# Fitting a minibinder to a MobA-like NTP transferase domain

The site on this MobA-like NTP transferase domain-containing protein is made mostly of loops, with prolines and other nonpolar side chains lying beside charged ones. A binder must cover the oily patches without stranding the neighboring charges. All structures and binding outcomes here are computed, and none has been measured.

Target sequence: MTYVKAKSNSAFSPMRDPIDRHPLHIGIVLLVGGQSKRMGCNKQLLPWRGKTVLDAVCGALHCGWEDYVKPAEFCKLPFVAVTGDDHEKLEPIVTSYGFEVVRNEHPERGQGLSIAIGVRYLVEKSPIPLDGILFSVGDQPLLTGNVVHQVISAFSDNFHSKTIVVPHYGANYQSGNPVLFGSHWFEPLQYIQGDQGGKTIIRGDGKDHVIKLWIRDDIGYDIDTPDDFERLKERESEA

Starting binder, 66 residues: MRKLTTEERFEVYYEVAKKNGLVDFYNRVKGGEKMTDEDLREAFKNLNQEDYHIILDFLYFAAALR

Predicted starting complex, target first:
Amino acid sequence: MTYVKAKSNSAFSPMRDPIDRHPLHIGIVLLVGGQSKRMGCNKQLLPWRGKTVLDAVCGALHCGWEDYVKPAEFCKLPFVAVTGDDHEKLEPIVTSYGFEVVRNEHPERGQGLSIAIGVRYLVEKSPIPLDGILFSVGDQPLLTGNVVHQVISAFSDNFHSKTIVVPHYGANYQSGNPVLFGSHWFEPLQYIQGDQGGKTIIRGDGKDHVIKLWIRDDIGYDIDTPDDFERLKERESEA
Amino acid sequence: MRKLTTEERFEVYYEVAKKNGLVDFYNRVKGGEKMTDEDLREAFKNLNQEDYHIILDFLYFAAALR
Repeated sequence: MTYVKAKSNSAFSPMRDPIDRHPLHIGIVLLVGGQSKRMGCNKQLLPWRGKTVLDAVCGALHCGWEDYVKPAEFCKLPFVAVTGDDHEKLEPIVTSYGFEVVRNEHPERGQGLSIAIGVRYLVEKSPIPLDGILFSVGDQPLLTGNVVHQVISAFSDNFHSKTIVVPHYGANYQSGNPVLFGSHWFEPLQYIQGDQGGKTIIRGDGKDHVIKLWIRDDIGYDIDTPDDFERLKERESEA
Repeated sequence: MRKLTTEERFEVYYEVAKKNGLVDFYNRVKGGEKMTDEDLREAFKNLNQEDYHIILDFLYFAAALR
């Protein structure tokens, strides 16, 4: 099993001059319709760094995308957030980062429906065809723009319509988000059912097209329980 | 691997645009006109994958020179 190492942000200044490099057209689907029954609250709205966890995710996505491709007058941000429960609280946050919003009215049917909704929206609405779609979730408080940029850069450096980039975090190589799928997968992604999300493609027909991007830092942390959030806050004050 | 000059790059963009019936689109973009979503959708609808990337590169290159 072979991993591609993520580069250190502090030692490297990427060359993102359009004159020097052909940029790919990458969209973002942010899945924020998930339920957090274990916590008794919406974990995306938890106070974090003076705002919310969702603010941190949106900021990282926006910054990482802009580091790869500077916004241009001919191109709107190809960003959509798919909401479900709590949409009234989440929509103001995501729209402040330039996301359009589409509501999944049946979040109980699993994450696959939200993925299909987001892909369909971007593919139909983008005036310029997309080369790929990056998928993220709203509960990754440690996500950074550097990680987002590295996922997009790995896709660009290994570009094929079938390319899939999956980050793997820390010493245990824990796979996580954000995951980037090339345009070949847009149709199959629209038929995903249940809670498996994109894993059926990654473990199935897409298996031989996966770039496993190793990110040395253990920053792919998702909040799943109140204890997870307390450990995160403890980790942050010790840094 | 050889870098193209600015003039050589515009020659490539023009030839691809001409091949695809996009000379008017090419001249408007190069002249600094803002393209609408409908303009972009029309320009990209029939491009094969190689030509699509060349026209996309043209848009970014032209924008960067302004």

The binder docks mainly through helix 3 (positions 37, 40, 41 and 44) and helix 4 (52, 53, 56, 57, 59 and 60). Each round modifies the working design, the best so far. Replacements are always in the binder, and the residues they touch belong to the target.

## Round 1

F44 rests on I128 and P129, L56 on H22 and I128, L59 on F74, and Y60 on P23, V69 and F74. Do F44→N, L56→F, L59→M and Y60→F leave affinity intact?

Prediction: No, it drops sharply. No reliable pose emerges. Putting polar asparagine against a nonpolar patch is one plausible cause among these changes.

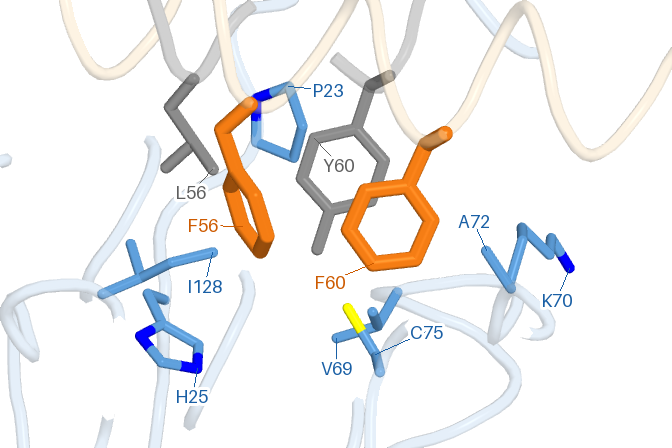
Y60→F and L56→F near target P23, V69 and I128, with old side chains gray, new ones orange and target residues blue. Dashes in these pictures mark polar contacts in a single prediction; some don't hold up in repeat predictions, and the text doesn't count them.

## Round 2

L56 touches H22 and I128, and L59 touches F74. What effect do L56→F and L59→F have?

Prediction: Affinity decreases. F56 reaches P23, L24, H25 and I128, while F59 meets I128 instead of F74. Two new rings one helical turn apart may crowd each other.

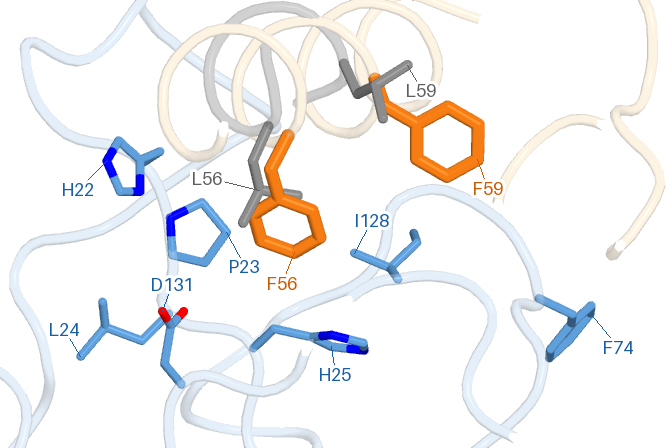
L56→F and L59→F with target H25, F74 and I128.

## Round 3

V29, in helix 2, has no lasting contact. D37 forms a salt bridge with K76 and lies against P127. Would V29→F and D37→E tighten or loosen the grip?

Prediction: Tighten it. F29 reaches F74, and E37 keeps both of aspartate's partners. Added aromatic packing or the longer acid could be responsible. Both enter the working design.

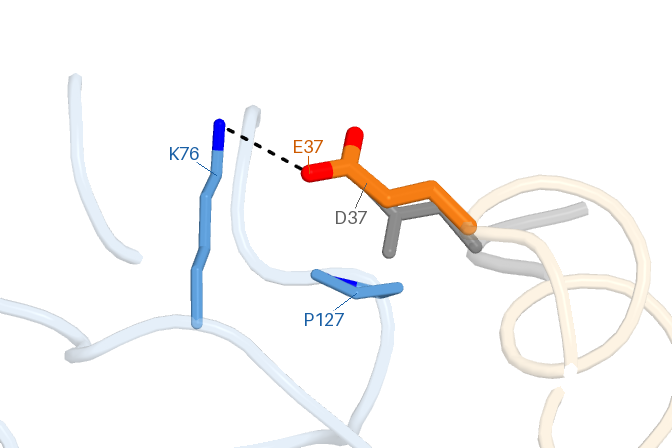
D37→E beside target K76 and P127.

## Round 4

T36, in a loop, has no regular partner, and L59 lies on F74. What do T36→S and L59→F do to binding?

Prediction: They enhance it, and both are kept. S36 grazes C75, while F59 spans E73, F74 and I128. Binder L56 gains L24 and H25, and binder Y60 hydrogen-bonds to H25, although binder F29 and A63 leave F74. The ring at 59 may fit better when position 56 remains leucine.

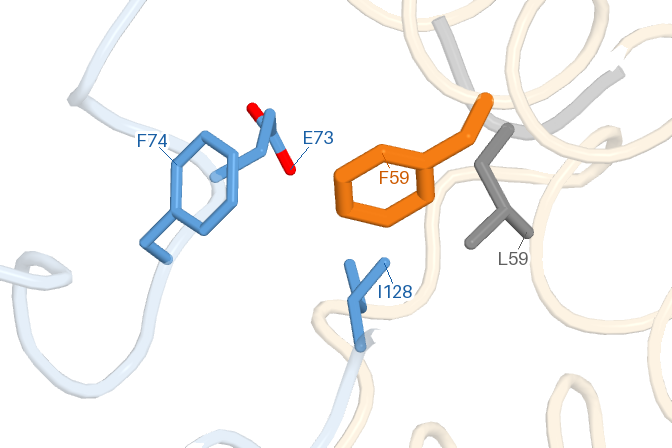
L59→F with target E73, F74 and I128.

## Round 5

F44 covers I128 and P129, while L56 now meets L24 and H25. How does affinity change with F44→L and L56→A?

Prediction: It falls steeply. The binder adopts another pose, with L44 just brushing P23 and I128, and A56 on I128. Both replacements are nonpolar but smaller, suggesting that bulk matters here.

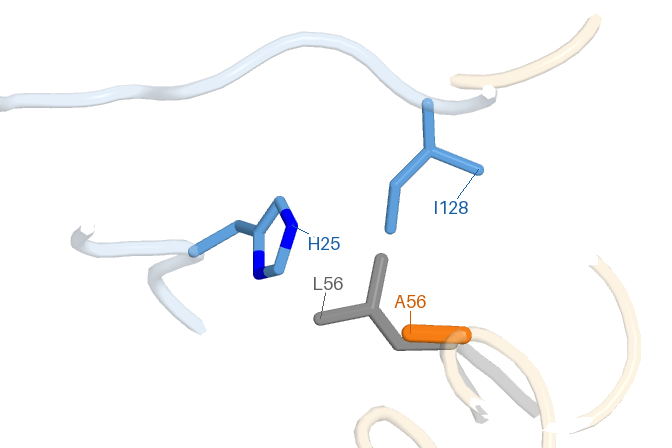
L56→A near target H25 and I128, with the designs superimposed.

## Round 6

R9, in helix 1, touches I19 and hydrogen-bonds to its backbone. F61 also touches I19. E37 pairs with K76 and meets C75 and P127, while Y60 contacts P23, V69, F74 and H25. With R9→E, E37→G, Y60→Q and F61→I, is binding expected to drop?

Prediction: Yes, severely. The model finds no dependable docking. Removing a salt bridge, a hydrogen-bond donor at 9 and two rings probably costs too much at once.

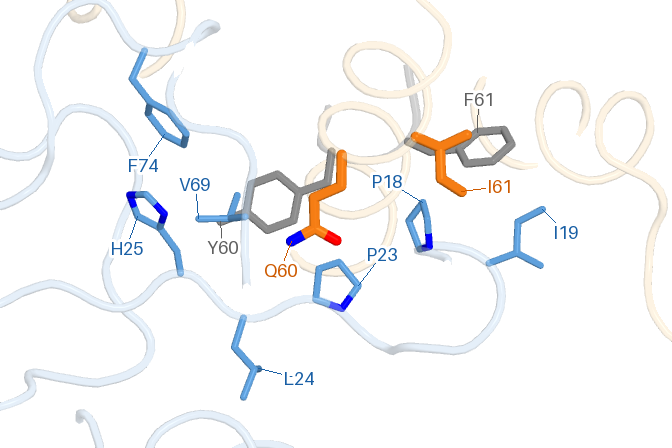
Y60→Q and F61→I near target I19, P23 and F74, with the designs superimposed.

## Round 7

E37 contacts C75, K76 and P127, and F59 contacts E73, F74 and I128. Do E37→D and F59→M leave affinity intact?

Prediction: No, it drops. D37 keeps the K76 salt bridge and P127, but M59 touches only F74. Binder L56 trades L24 and H25 for I128, and binder Y60 loses its hydrogen bond. Binder F29 returns to F74, apparently without making up the difference. Either replacement could be the cause.

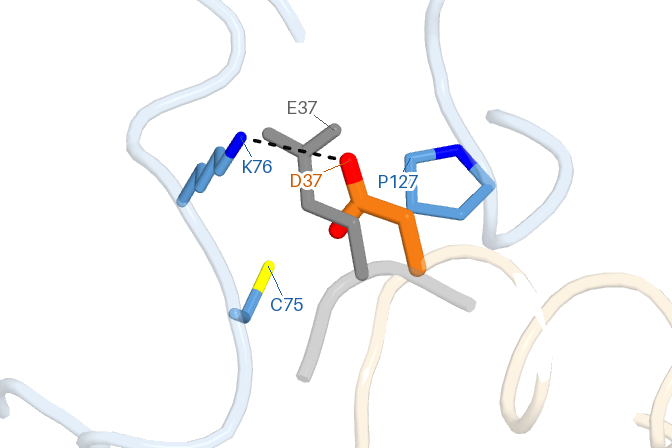
E37→D with target C75, K76 and P127.

## Round 8

L40 sits on P127 and I128. Y52 packs against and hydrogen-bonds to both D131 and the P129 backbone. L56 meets L24 and H25, and A63 meets E73. What effect do L40→K, Y52→N, L56→Y and A63→N have?

Prediction: Affinity decreases greatly. No trustworthy complex forms. A charge against proline and isoleucine could be costly, as could a larger residue at 56.

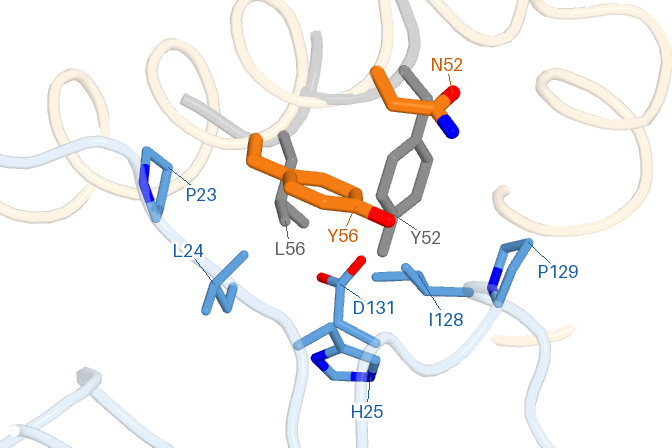
L56→Y and Y52→N near target H25, P129 and D131, with the designs superimposed.

## Round 9

R9 holds I19 through packing and a backbone hydrogen bond. Loop residues K34 and S36 skim the A72–C75 stretch and C75, respectively, while A64 has no partner. Would R9→K, K34→R, S36→H and A64→I tighten or loosen the grip?

Prediction: Loosen it considerably. K9 only grazes I19, R34 only grazes C75, and H36 and I64 make no lasting contact. The lost hydrogen bond may contribute, but these small shifts hardly explain so large a fall.

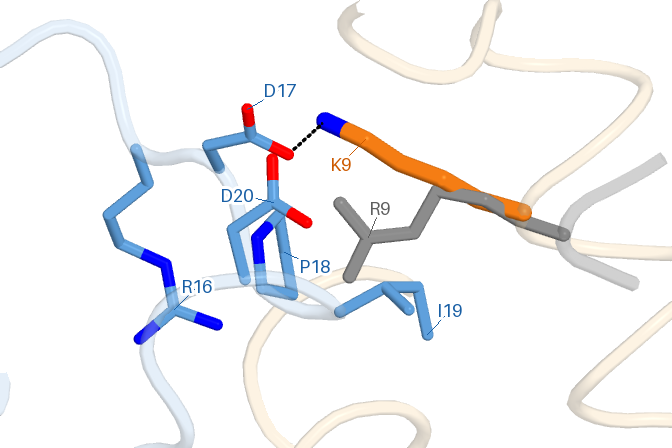
R9→K beside target P18, I19 and D20.

## Round 10

T6 and V23, in helices 1 and 2, make no regular contact. Y52 engages P129 and D131, and F59 touches E73, F74 and I128. What do T6→P, V23→T, Y52→R and F59→L do to binding?

Prediction: They enhance it, and all four join the working design. P6 and T23 stay off the target. R52 retains P129 and forms a salt bridge with D131, while L59 touches only F74.

The pose shifts: binder R9 gains P18, binder F29 regains F74, and binder R41 bonds to the S126 backbone. Binder L40, L56 and Y60 lose I128, L24 and the H25 hydrogen bond, respectively. The new charge pair is an attractive explanation, though it is never tested alone.

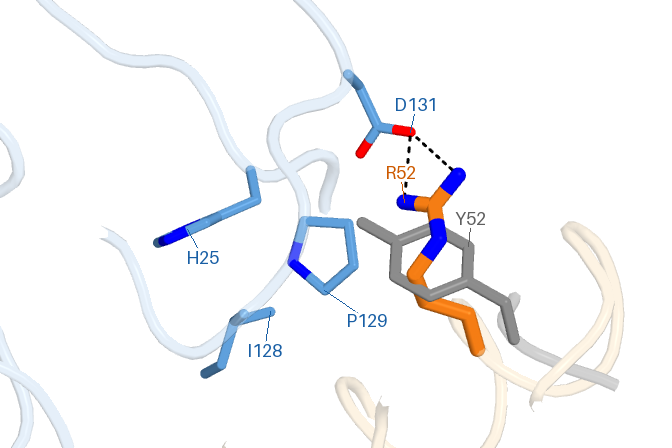
Y52→R with target P129 and D131.

## Round 11

F44 lies on I128 and P129, and D57 on P23. How does affinity change with F44→T and D57→Y?

Prediction: It falls sharply, with no credible pose. Threonine probably covers too little of the nonpolar patch, and tyrosine may crowd the P23 loop.

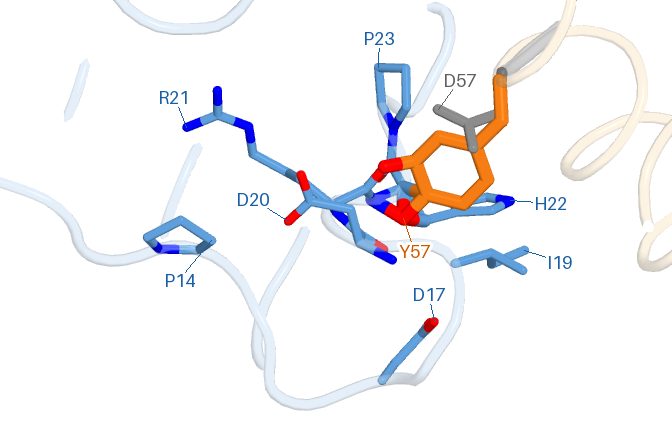
D57→Y near target H22 and P23.

## Round 12

F44 covers I128 and P129, and Y60 covers P23, V69, A72 and F74. With F44→Y and Y60→F, is binding expected to drop?

Prediction: Yes, greatly. Both new rings keep the same partners, so the contacts do not explain it. Burying a hydroxyl at 44 or removing one at 60 might matter.

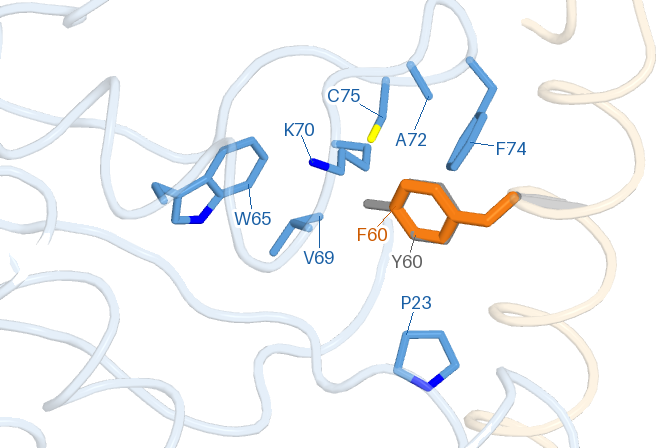
Y60→F among target P23, V69, A72 and F74.

## Round 13

F44 touches I128 and P129, while R52 touches P129 and pairs with D131. Do F44→E and R52→W leave affinity intact?

Prediction: No, it drops steeply, and docking becomes unreliable. Glutamate likely suits the oily surface poorly, and tryptophan cannot balance the charge of D131.

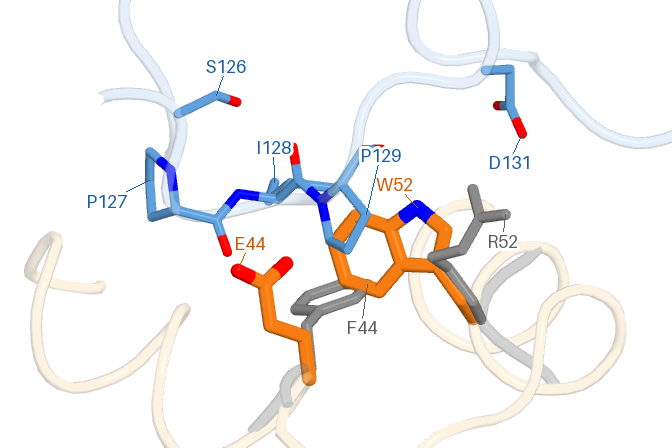
R52→W and F44→E near target I128, P129 and D131, with the designs superimposed.

## Round 14

Loop residue R2 has no partner. F44 rests on I128 and P129, L59 on F74, and Y60 on P23, V69, A72 and F74. What effect do R2→H, F44→Q, L59→I and Y60→A have?

Prediction: Affinity decreases markedly. No convincing pose remains, plausibly because aromatic packing disappears at both 44 and 60.

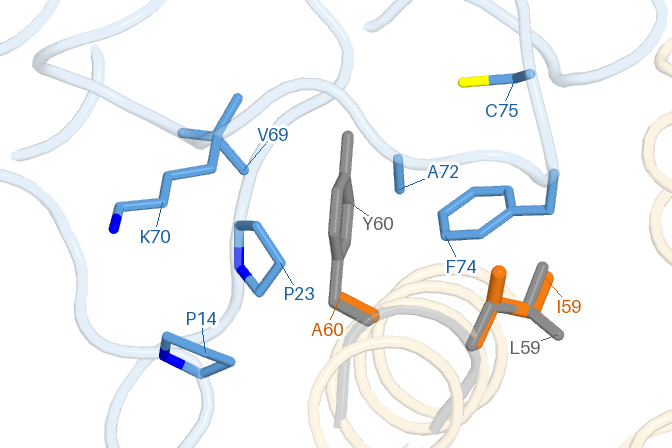
Y60→A and L59→I near target P23, V69 and F74, with the designs superimposed.

## Round 15

Loop residue L4 makes no lasting contact. R9 touches P18, F29 touches F74, and E37 meets P127 and pairs with K76. Would L4→D, R9→I, F29→L and E37→R tighten or loosen the grip?

Prediction: Loosen it greatly. The binder docks differently, with D4, I9 and L29 off the target. R37 pairs with D131 and bonds to the backbones of P18, I19 and P129, but lies against positively charged R21. Reversing the charge opposite K76 may help displace the binder.

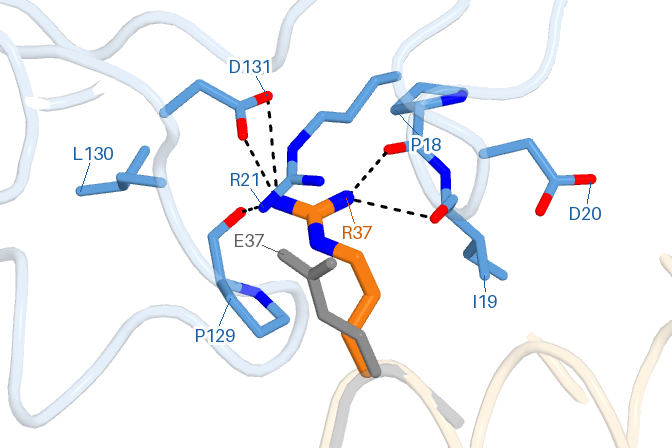
E37→R near target I19, R21 and D131, with the designs superimposed.

## What this target wants

The best design comes from round 10 and is predicted to bind far better than the start, with a confidently modelled interface. It carries T6→P, V23→T, V29→F, T36→S, D37→E and Y52→R, with leucine restored at 59.

Final binder: MRKLTPEERFEVYYEVAKKNGLTDFYNRFKGGEKMSEEDLREAFKNLNQEDRHIILDFLYFAAALR

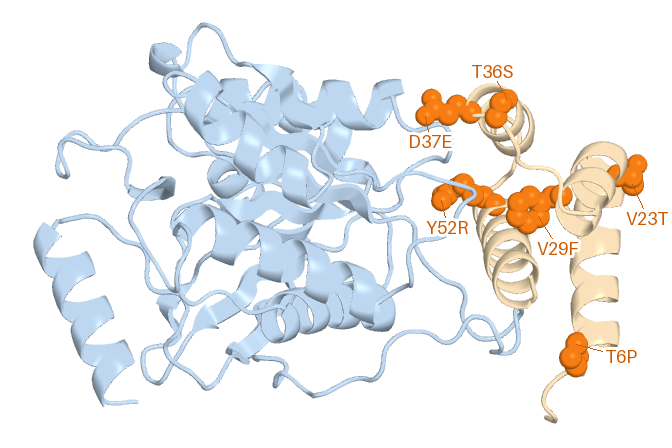
The final complex, with the target pale blue, the binder pale orange and side chains that differ from the start as orange spheres.

The predictions favor a nonpolar center: binder F44 on target I128 and P129, binder L56 between target P23, H25, F74 and I128, and binder Y60 across target P23, V69, A72 and F74. Every variant altering these positions fares worse, though always with several replacements at once. Binder F29 and L59 add cover on target F74, and phenylalanine can also serve at 59 alongside binder L56.

Around that center, the predictions favor matched charges: glutamate at binder 37 for target K76, and arginine at binder 52 for target D131. They also retain binder H53, hydrogen-bonded to target D131, and binder R41, bonded to the target backbone at K125 and S126.

They argue against smaller or polar residues at 44, rings or alanine at 56, losing tyrosine at 60 or arginine at 9, and removing or reversing the negative charge at 37.